Side-chain replacements in a minibinder for a glycosyl hydrolase family 32 domain protein

The target was a glycosyl hydrolase family 32 C-terminal domain-containing protein from Streptomyces.

Target sequence: MSSGTGTRTYFSGYGERVIPLPKELRRRPVVIETWGWIASLGFEVIGVTEPRGRYTERGLGSSGIGRERGHILLAPGECESVRIQRGWNMRGRWKIRFLDAMSVGELPREAKGGVSRVFQRPEPGTRLAVEFGDLGGRLAIYNEQGRCVRVLCGRSNRFRDVVVVPDAAGVLAVEGENLKWGSMHRWSLKVQP

Starting binder sequence: GLKQNVMVKLPREDPEDATLELDDKGKITVTLPDGKKLNADLFLSEAQAVPVGKITVYLLTAKLTDQADPDDKQIGQVMLTEDQYKALEAAKAS

Here is the predicted structure of the unmutated complex.
Amino acid sequence: MSSGTGTRTYFSGYGERVIPLPKELRRRPVVIETWGWIASLGFEVIGVTEPRGRYTERGLGSSGIGRERGHILLAPGECESVRIQRGWNMRGRWKIRFLDAMSVGELPREAKGGVSRVFQRPEPGTRLAVEFGDLGGRLAIYNEQGRCVRVLCGRSNRFRDVVVVPDAAGVLAVEGENLKWGSMHRWSLKVQP
Amino acid sequence: GLKQNVMVKLPREDPEDATLELDDKGKITVTLPDGKKLNADLFLSEAQAVPVGKITVYLLTAKLTDQADPDDKQIGQVMLTEDQYKALEAAKAS
């Protein structure tokens, strides 16, 4: 697969670590792709900014469980580096990859998971059956500037809906209602005829 | 009621021991080591069973609200042993 981001940056480890964002991605929306090994209990990703020597941290999100790939979407310039906090994942390997947000993969006909994800927006007019578990969730579109331009549906508890993909440029994000990026109860998206 | 020593993880914090109590009205309170009390909304049907070495732990997402500040809400996690999970599931079902 040829990337639209020049150089992809992949990191893995066992302990806490601070990882700078690639310079070529600092002015663009970025997806942090997270995953672990089969027994991983998850880890947290914390945004770090040190402008003029002042250290500031901001929680960005969490990984899913095990090998499930999860996504954290960052607006351009949201942070300079990320710090990996192990959380429950005391002995497990954590893995992350920085991606240009606009180069994420396509939504398959059926998708489900337990952690936030970002996909290429399907063709406008596509009908999606949406289901979120007990923590609810939100389905939204983010543009090339990393701004949410449409919310297709969202609730703070379990729900099902059928939505129509609008003609709005960007990426489709499956996000939590309360914890925007990271672990959530089950979600599913199914393309309808 | 039910009273159990469990592990709780708050965002950006290390996991710590806590006391989980279920009262007669089905309300769950989590008390942290410093004495802070959190109202807990646990999603037992969504628990994830995760093998860790020779044992299986049950990881639950929890909506946690500080009793002293109802606007202070967090999404955290509670880790239970299998026995603790079953006891809590049984108590909630009754």

All structures and outcomes described here are computed predictions, and none was tested by experiment.

Versus the starting binder, which served as the first parent, the L44->K design was probably a much weaker binder. Binder L44 lay in a loop and made no lasting contact with the target, and the lysine variant could not be placed reliably. The contacts did not explain the loss, and the parent was retained.

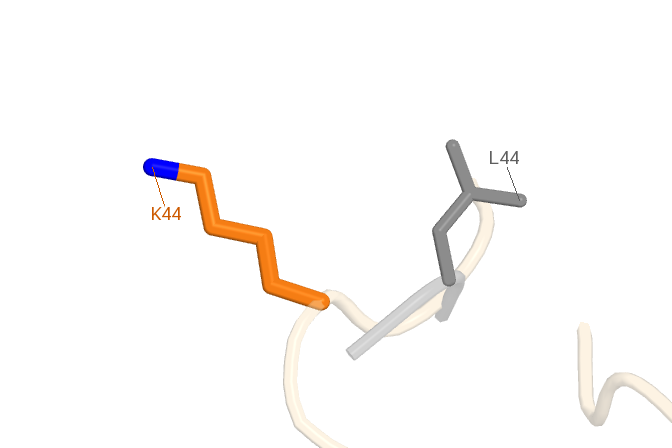
Binder L44->K, with no target residue near enough to draw; close-ups show the old side chain in gray, the new one in orange and target residues in blue. The close-ups each come from a single predicted structure, whose polar contacts are dashed; the text counts only contacts that most of the models share.

Carrying P11->Y/E46->D/K63->Q, the binder was predicted to bind the target less readily. In the parent, loop residue P11 grazed target E44, E46 on strand 5 formed a salt bridge with target R158, and K63 on strand 6 hydrogen-bonded to the backbone of target S156. Shorter side chains at 46 and 63 might have fallen short of these partners, but the new complex was uncertain and the three effects could not be separated.

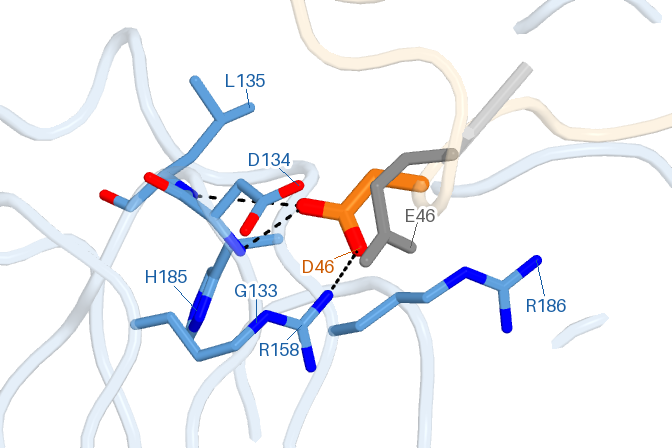
Binder E46->D among target D134, L135, R158, H185 and R186.

Q77->Y was a probable impairment. Binder Q77, on strand 7, both lay against target W88 and hydrogen-bonded to it. No dependable arrangement emerged for the tyrosine design. Its rigid ring may have been unable to reproduce the fit of the slimmer, more flexible amide, even though tyrosine can also form hydrogen bonds.

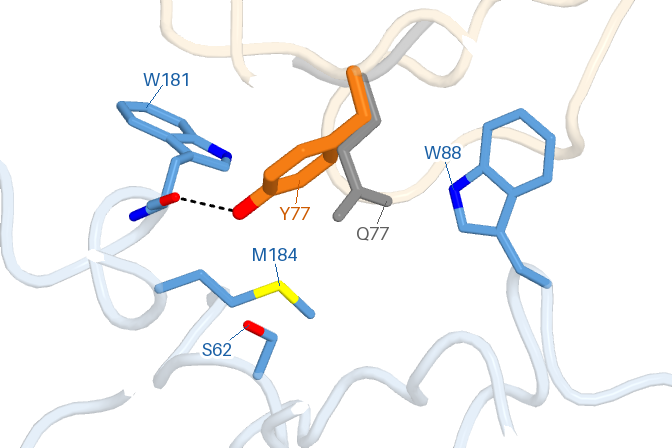
Binder Q77->Y with target S62, W88, W181 and M184.

Taken together, E13->Q/E46->R/I75->L appeared to disfavor predicted binding strongly. The parent's loop residue E13 only brushed target Q85, while I75 on strand 7 rested against target N178 and L179. Arginine at binder position 46 reversed the charge that had paired with target R158. That was a plausible cost, though it was not isolated and the variant's binding mode was unresolved.

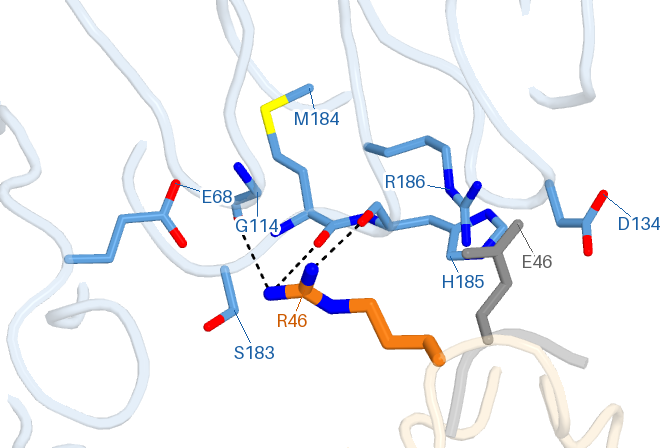
Binder E46->R with target E68, D134, M184, H185 and R186.

Compared with the parent, K9->Y/F43->L/I75->L was probably a far weaker binder. Binder K9, on strand 1, had formed a salt bridge with target E44, which neutral tyrosine could not supply. The other replacements reshaped side chains that had met target D134 and L135 (binder F43) and target N178 and L179 (binder I75). With no trustworthy model of the complex, any of the three could have contributed.

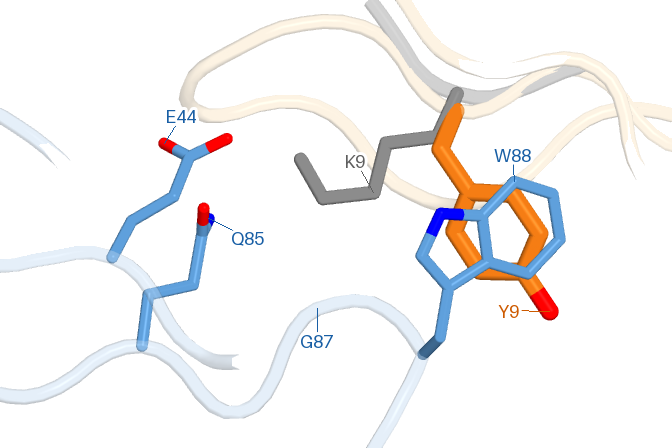
Binder K9->Y, laid onto the parent's pose, beside target E44, Q85, G87 and W88.

With P70->K, the binder was expected to bind the target much as before. Neither proline nor lysine at this loop position kept in touch with the target, so the added charge presumably had no partner. The replacement was not carried forward.

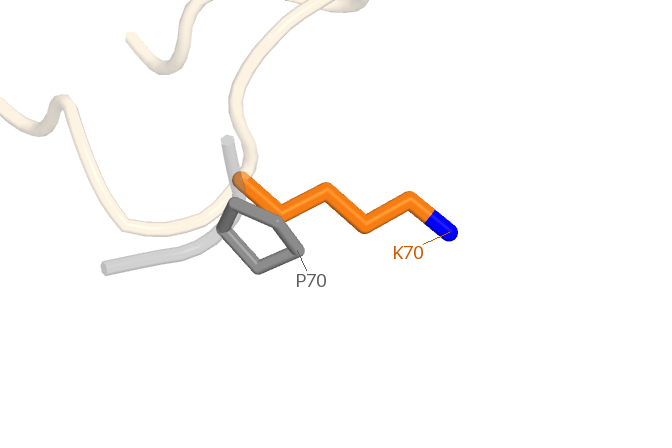
Binder P70->K, with no target residue close enough to be shown.

For binding to the target, V52->A was a probable wash. Binder V52, on strand 5, had leaned on target L41, and the smaller alanine gave up that contact. This hydrophobic touch apparently contributed little, and the parent kept its valine.

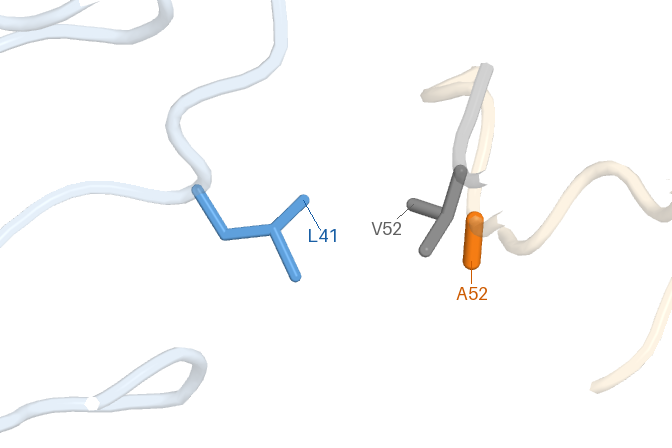
Binder V52->A beside target L41.

Taken on its own, K9->R appeared to disfavor binding in the prediction. The binder's lysine had lain along target G87 and W88 while pairing with target E44. Arginine preserved the charge, yet the design found no convincing placement. The site may therefore have depended on shape as well, accepting lysine's compact tip more easily than a broad guanidinium group.

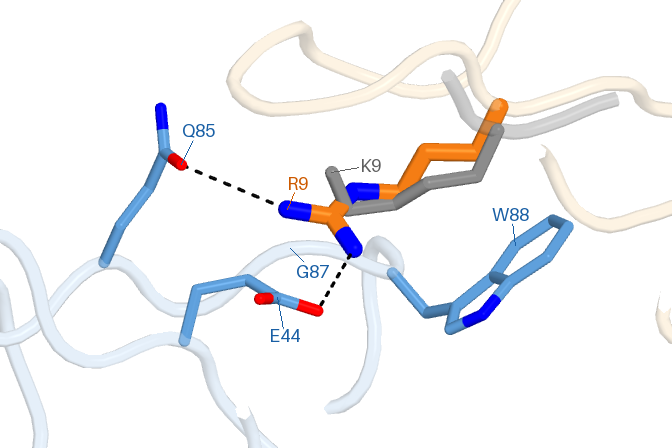
Binder K9->R with target E44, Q85, G87 and W88.

Against the parent, the L10->H/P15->V/F43->A design was probably much the weaker binder. All three positions lay in binder loops: L10 had skimmed target E44, P15 had sat against target G87 and W88, and F43 had covered target D134 and L135. Loss of proline's rigidity or of the aromatic surface might have mattered, but the new contacts were too uncertain to tell.

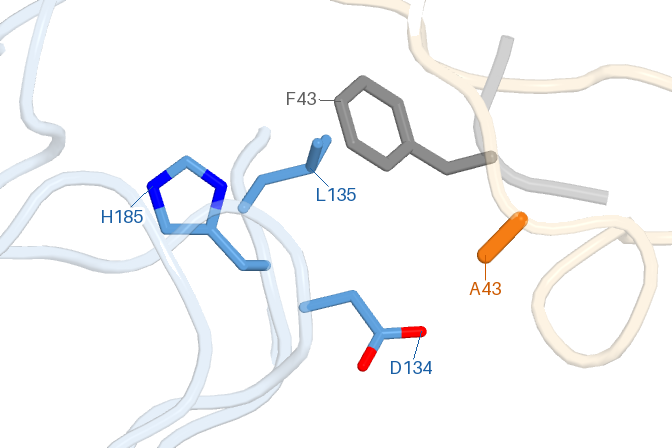
Binder F43->A near target D134, L135 and H185.

Bearing K73->E, the binder was predicted to bind about as readily as the parent. This strand 7 position had no persistent target contact with either side chain, which probably explained why even a charge reversal was tolerated. Lysine stayed.

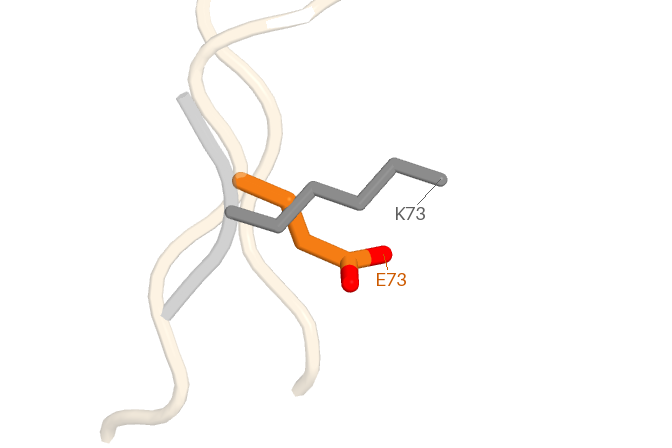
Binder K73->E, with no target residue within drawing range.

R12->Y/P15->N/L59->F was a probable impairment, and a large one. In the parent, loop residue R12 made backbone hydrogen bonds to target E44 and Q85 and lay against target I46. Binder P15 and L59, the latter on strand 6, both touched target W88. Altering two neighbors of that tryptophan could have spoiled its fit, although the variant gave no reliable complex and no single cause was established.

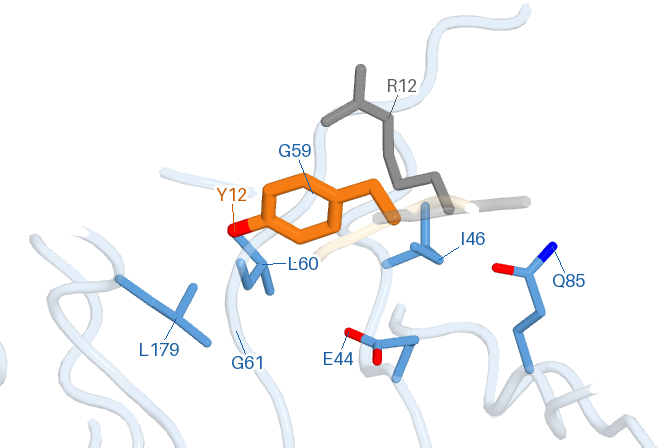
Binder R12->Y with target E44, I46, G59, Q85 and L179.

On its own, Q48->W appeared to favor predicted binding greatly. Glutamine at this strand 5 position had contacted only target I65. Tryptophan kept that contact and extended to target M184 and R186, while binder E46 gained a backbone hydrogen bond to target R186. The broad indole ring presumably covered nonpolar surface that glutamine had left unused, as methionine and arginine side chains both sit well against aromatic rings. This design became the parent.

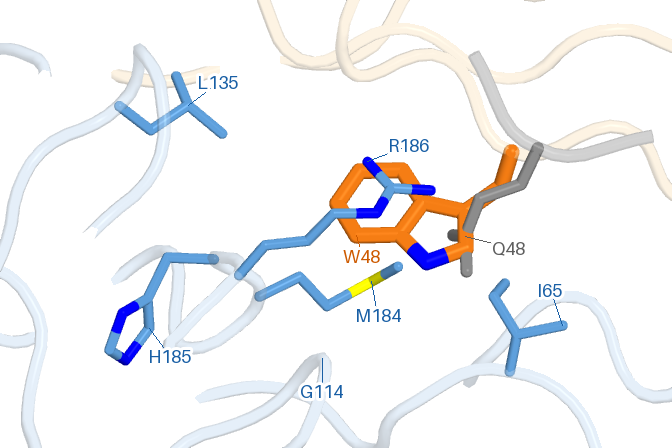
Binder Q48->W among target I65, G114, M184, H185 and R186.

Versus the new parent, the R12->E design was probably the weaker binder. Glutamate retained the backbone hydrogen bond to target E44 and found a new one to the backbone of target G59, but the contacts with target Q85 and I46 disappeared. Binder K9 also ceased to pack against target E44. A negative charge may have been poorly suited to a region containing the acidic target residues E44 and E57.

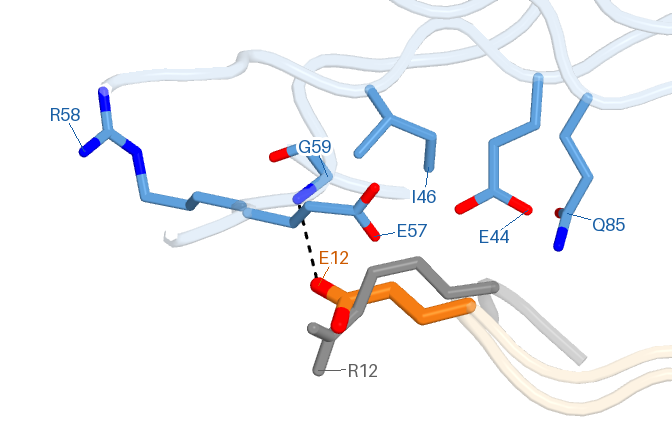
Binder R12->E with target E44, I46, E57, G59 and Q85.

With F43->L, the binder was computed to bind the target less readily. Phenylalanine had spanned target D134 and L135, whereas leucine reached only L135. The smaller side chain seemed to surrender contact without bringing anything in return, and the parent was unchanged.

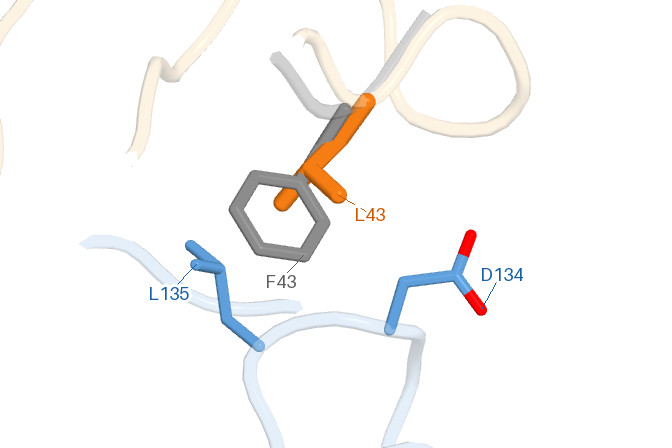
Binder F43->L beside target D134 and L135.

W48->E was probably a severe impairment. Glutamate formed a salt bridge with target R186, but tryptophan's packing against target I65, M184 and R186 was lost, as was that of binder K9 against target E44. An ion pair, which must compete with water, was apparently a poor substitute for a large ring on this surface. Tryptophan was retained.

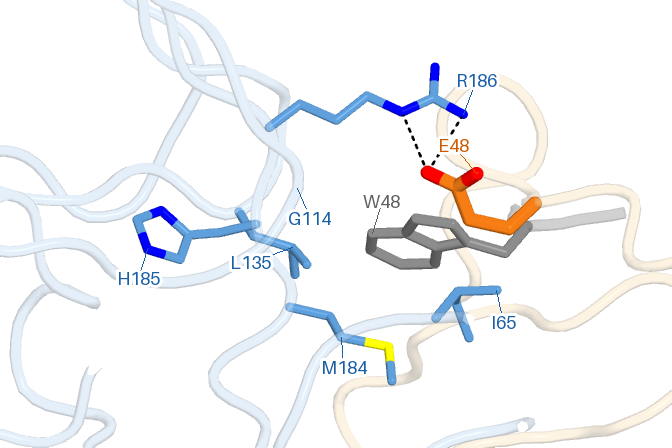
Binder W48->E among target I65, M184, H185 and R186.

Taken as a set, F43->K/L44->K/T61->V appeared to favor binding in the model, and this design became the parent. Binder K43 only grazed target D134, K44 came to rest against target N157, and V61 on strand 6 kept threonine's contact with target L135 while exchanging a hydroxyl for a methyl group. Elsewhere, binder D14 gained a salt bridge with target R86, V52 met target A39, and K63 hydrogen-bonded to the backbone of target L135. Binder S45 lost its hydrogen bond to target D134, and binder K9 and P15 lost packing against target E44 and G87, respectively.

Valine might have been the better match for a leucine, but no replacement could be credited alone. L44->K had been very unfavorable in the starting binder, and shrinking F43 had also been costly. Their effects thus seemed to depend on the surrounding sequence, perhaps through a small shift in how the binder sat.

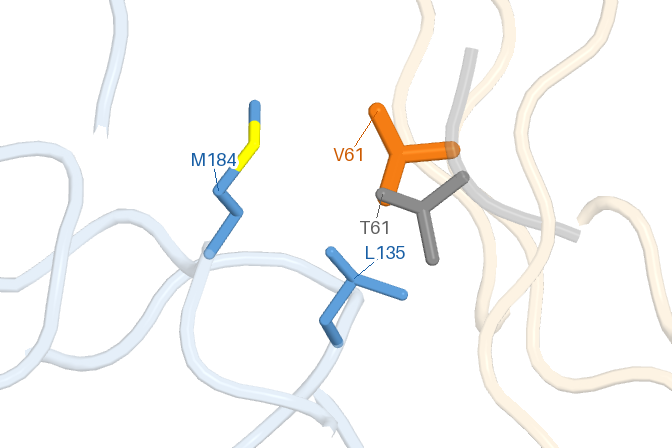
Binder T61->V beside target L135 and M184.

Relative to this parent, the E46->D design was probably an equally good binder. Glutamate had lain against target G133, D134, L135 and R186 and hydrogen-bonded to the backbone of D134. Aspartate lost that bond and some packing but formed a salt bridge with target R186, to which binder A47 also gained a backbone hydrogen bond. Both acids sat near the like charge of target D134. The gains and losses appeared to cancel, and glutamate remained.

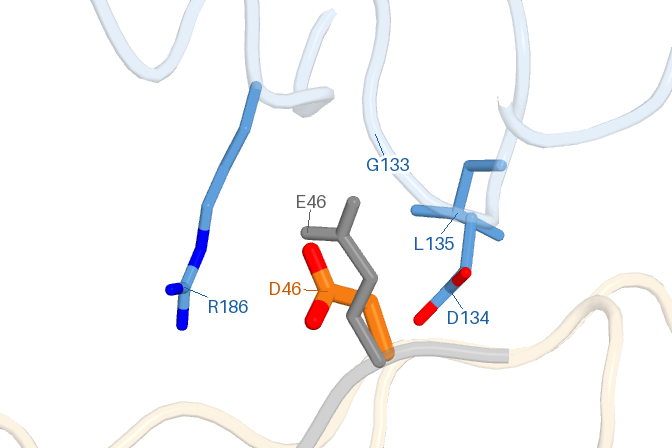
Binder E46->D with target G133, D134, L135 and R186.

Carrying K44->N, the binder was expected to bind the target about as before. Lysine's contact with target N157 gave way to glancing contacts with target D134, L135, S156 and N157, and binder I75 lost touch with target G182. A positive charge at binder position 44 therefore seemed unnecessary in this setting. The replacement was not adopted.

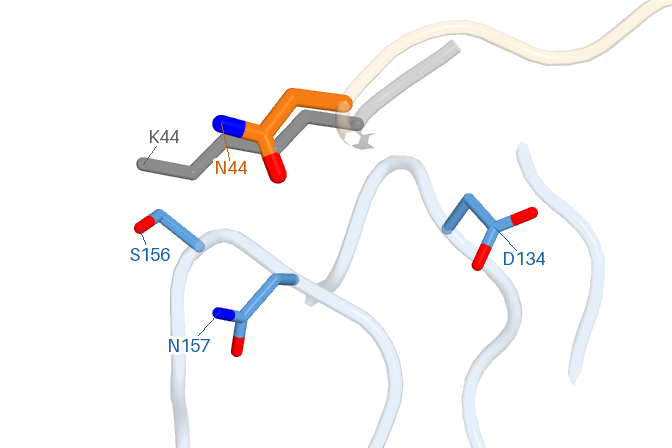
Binder K44->N near target D134, S156 and N157.

The best design overall carried F43->K/L44->K/Q48->W/T61->V. It was predicted to bind far better than the starting binder, and its interface was modelled with confidence.

Final binder sequence: GLKQNVMVKLPREDPEDATLELDDKGKITVTLPDGKKLNADLKKSEAWAVPVGKITVYLLVAKLTDQADPDDKQIGQVMLTEDQYKALEAAKAS

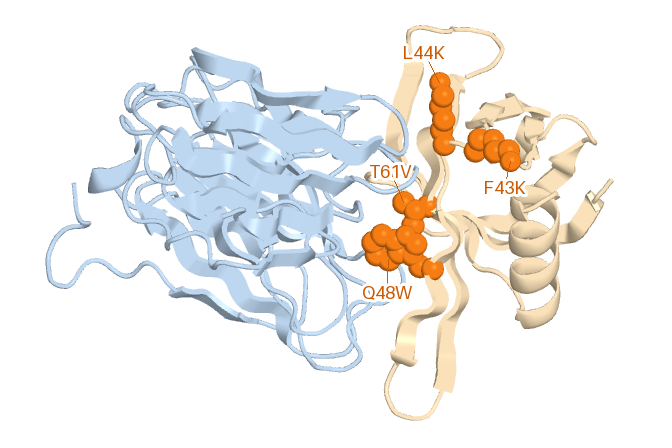
The whole final complex, with the target in pale blue, the binder in pale orange and the side chains that differ from the start as orange spheres.

The predictions most clearly favored a large aromatic side chain at binder position 48, where tryptophan covered target I65, M184 and R186 and far outperformed glutamine and glutamate. They also favored preserving the binder residues around target W88, namely M7, K9, P15, L59, Q77 and M79. Within that group, single replacements supported lysine over arginine at 9, paired with target E44, and glutamine over tyrosine at 77. Arginine suited binder position 12, where it lay against target I46 and, in the final complex, formed a salt bridge with target E57.

Near target D134, L135 and N157, the predictions favored binder K43, K44 and V61 as a group, with asparagine also acceptable at 44 and either acid at 46. Binder positions 52, 70 and 73 were indifferent to the replacements tried. The changes to avoid were an acid at 12 or 48, larger side chains at 9 or 77, and leucine alone at 43. Lysine at 44 was supported only in the company of the other retained replacements.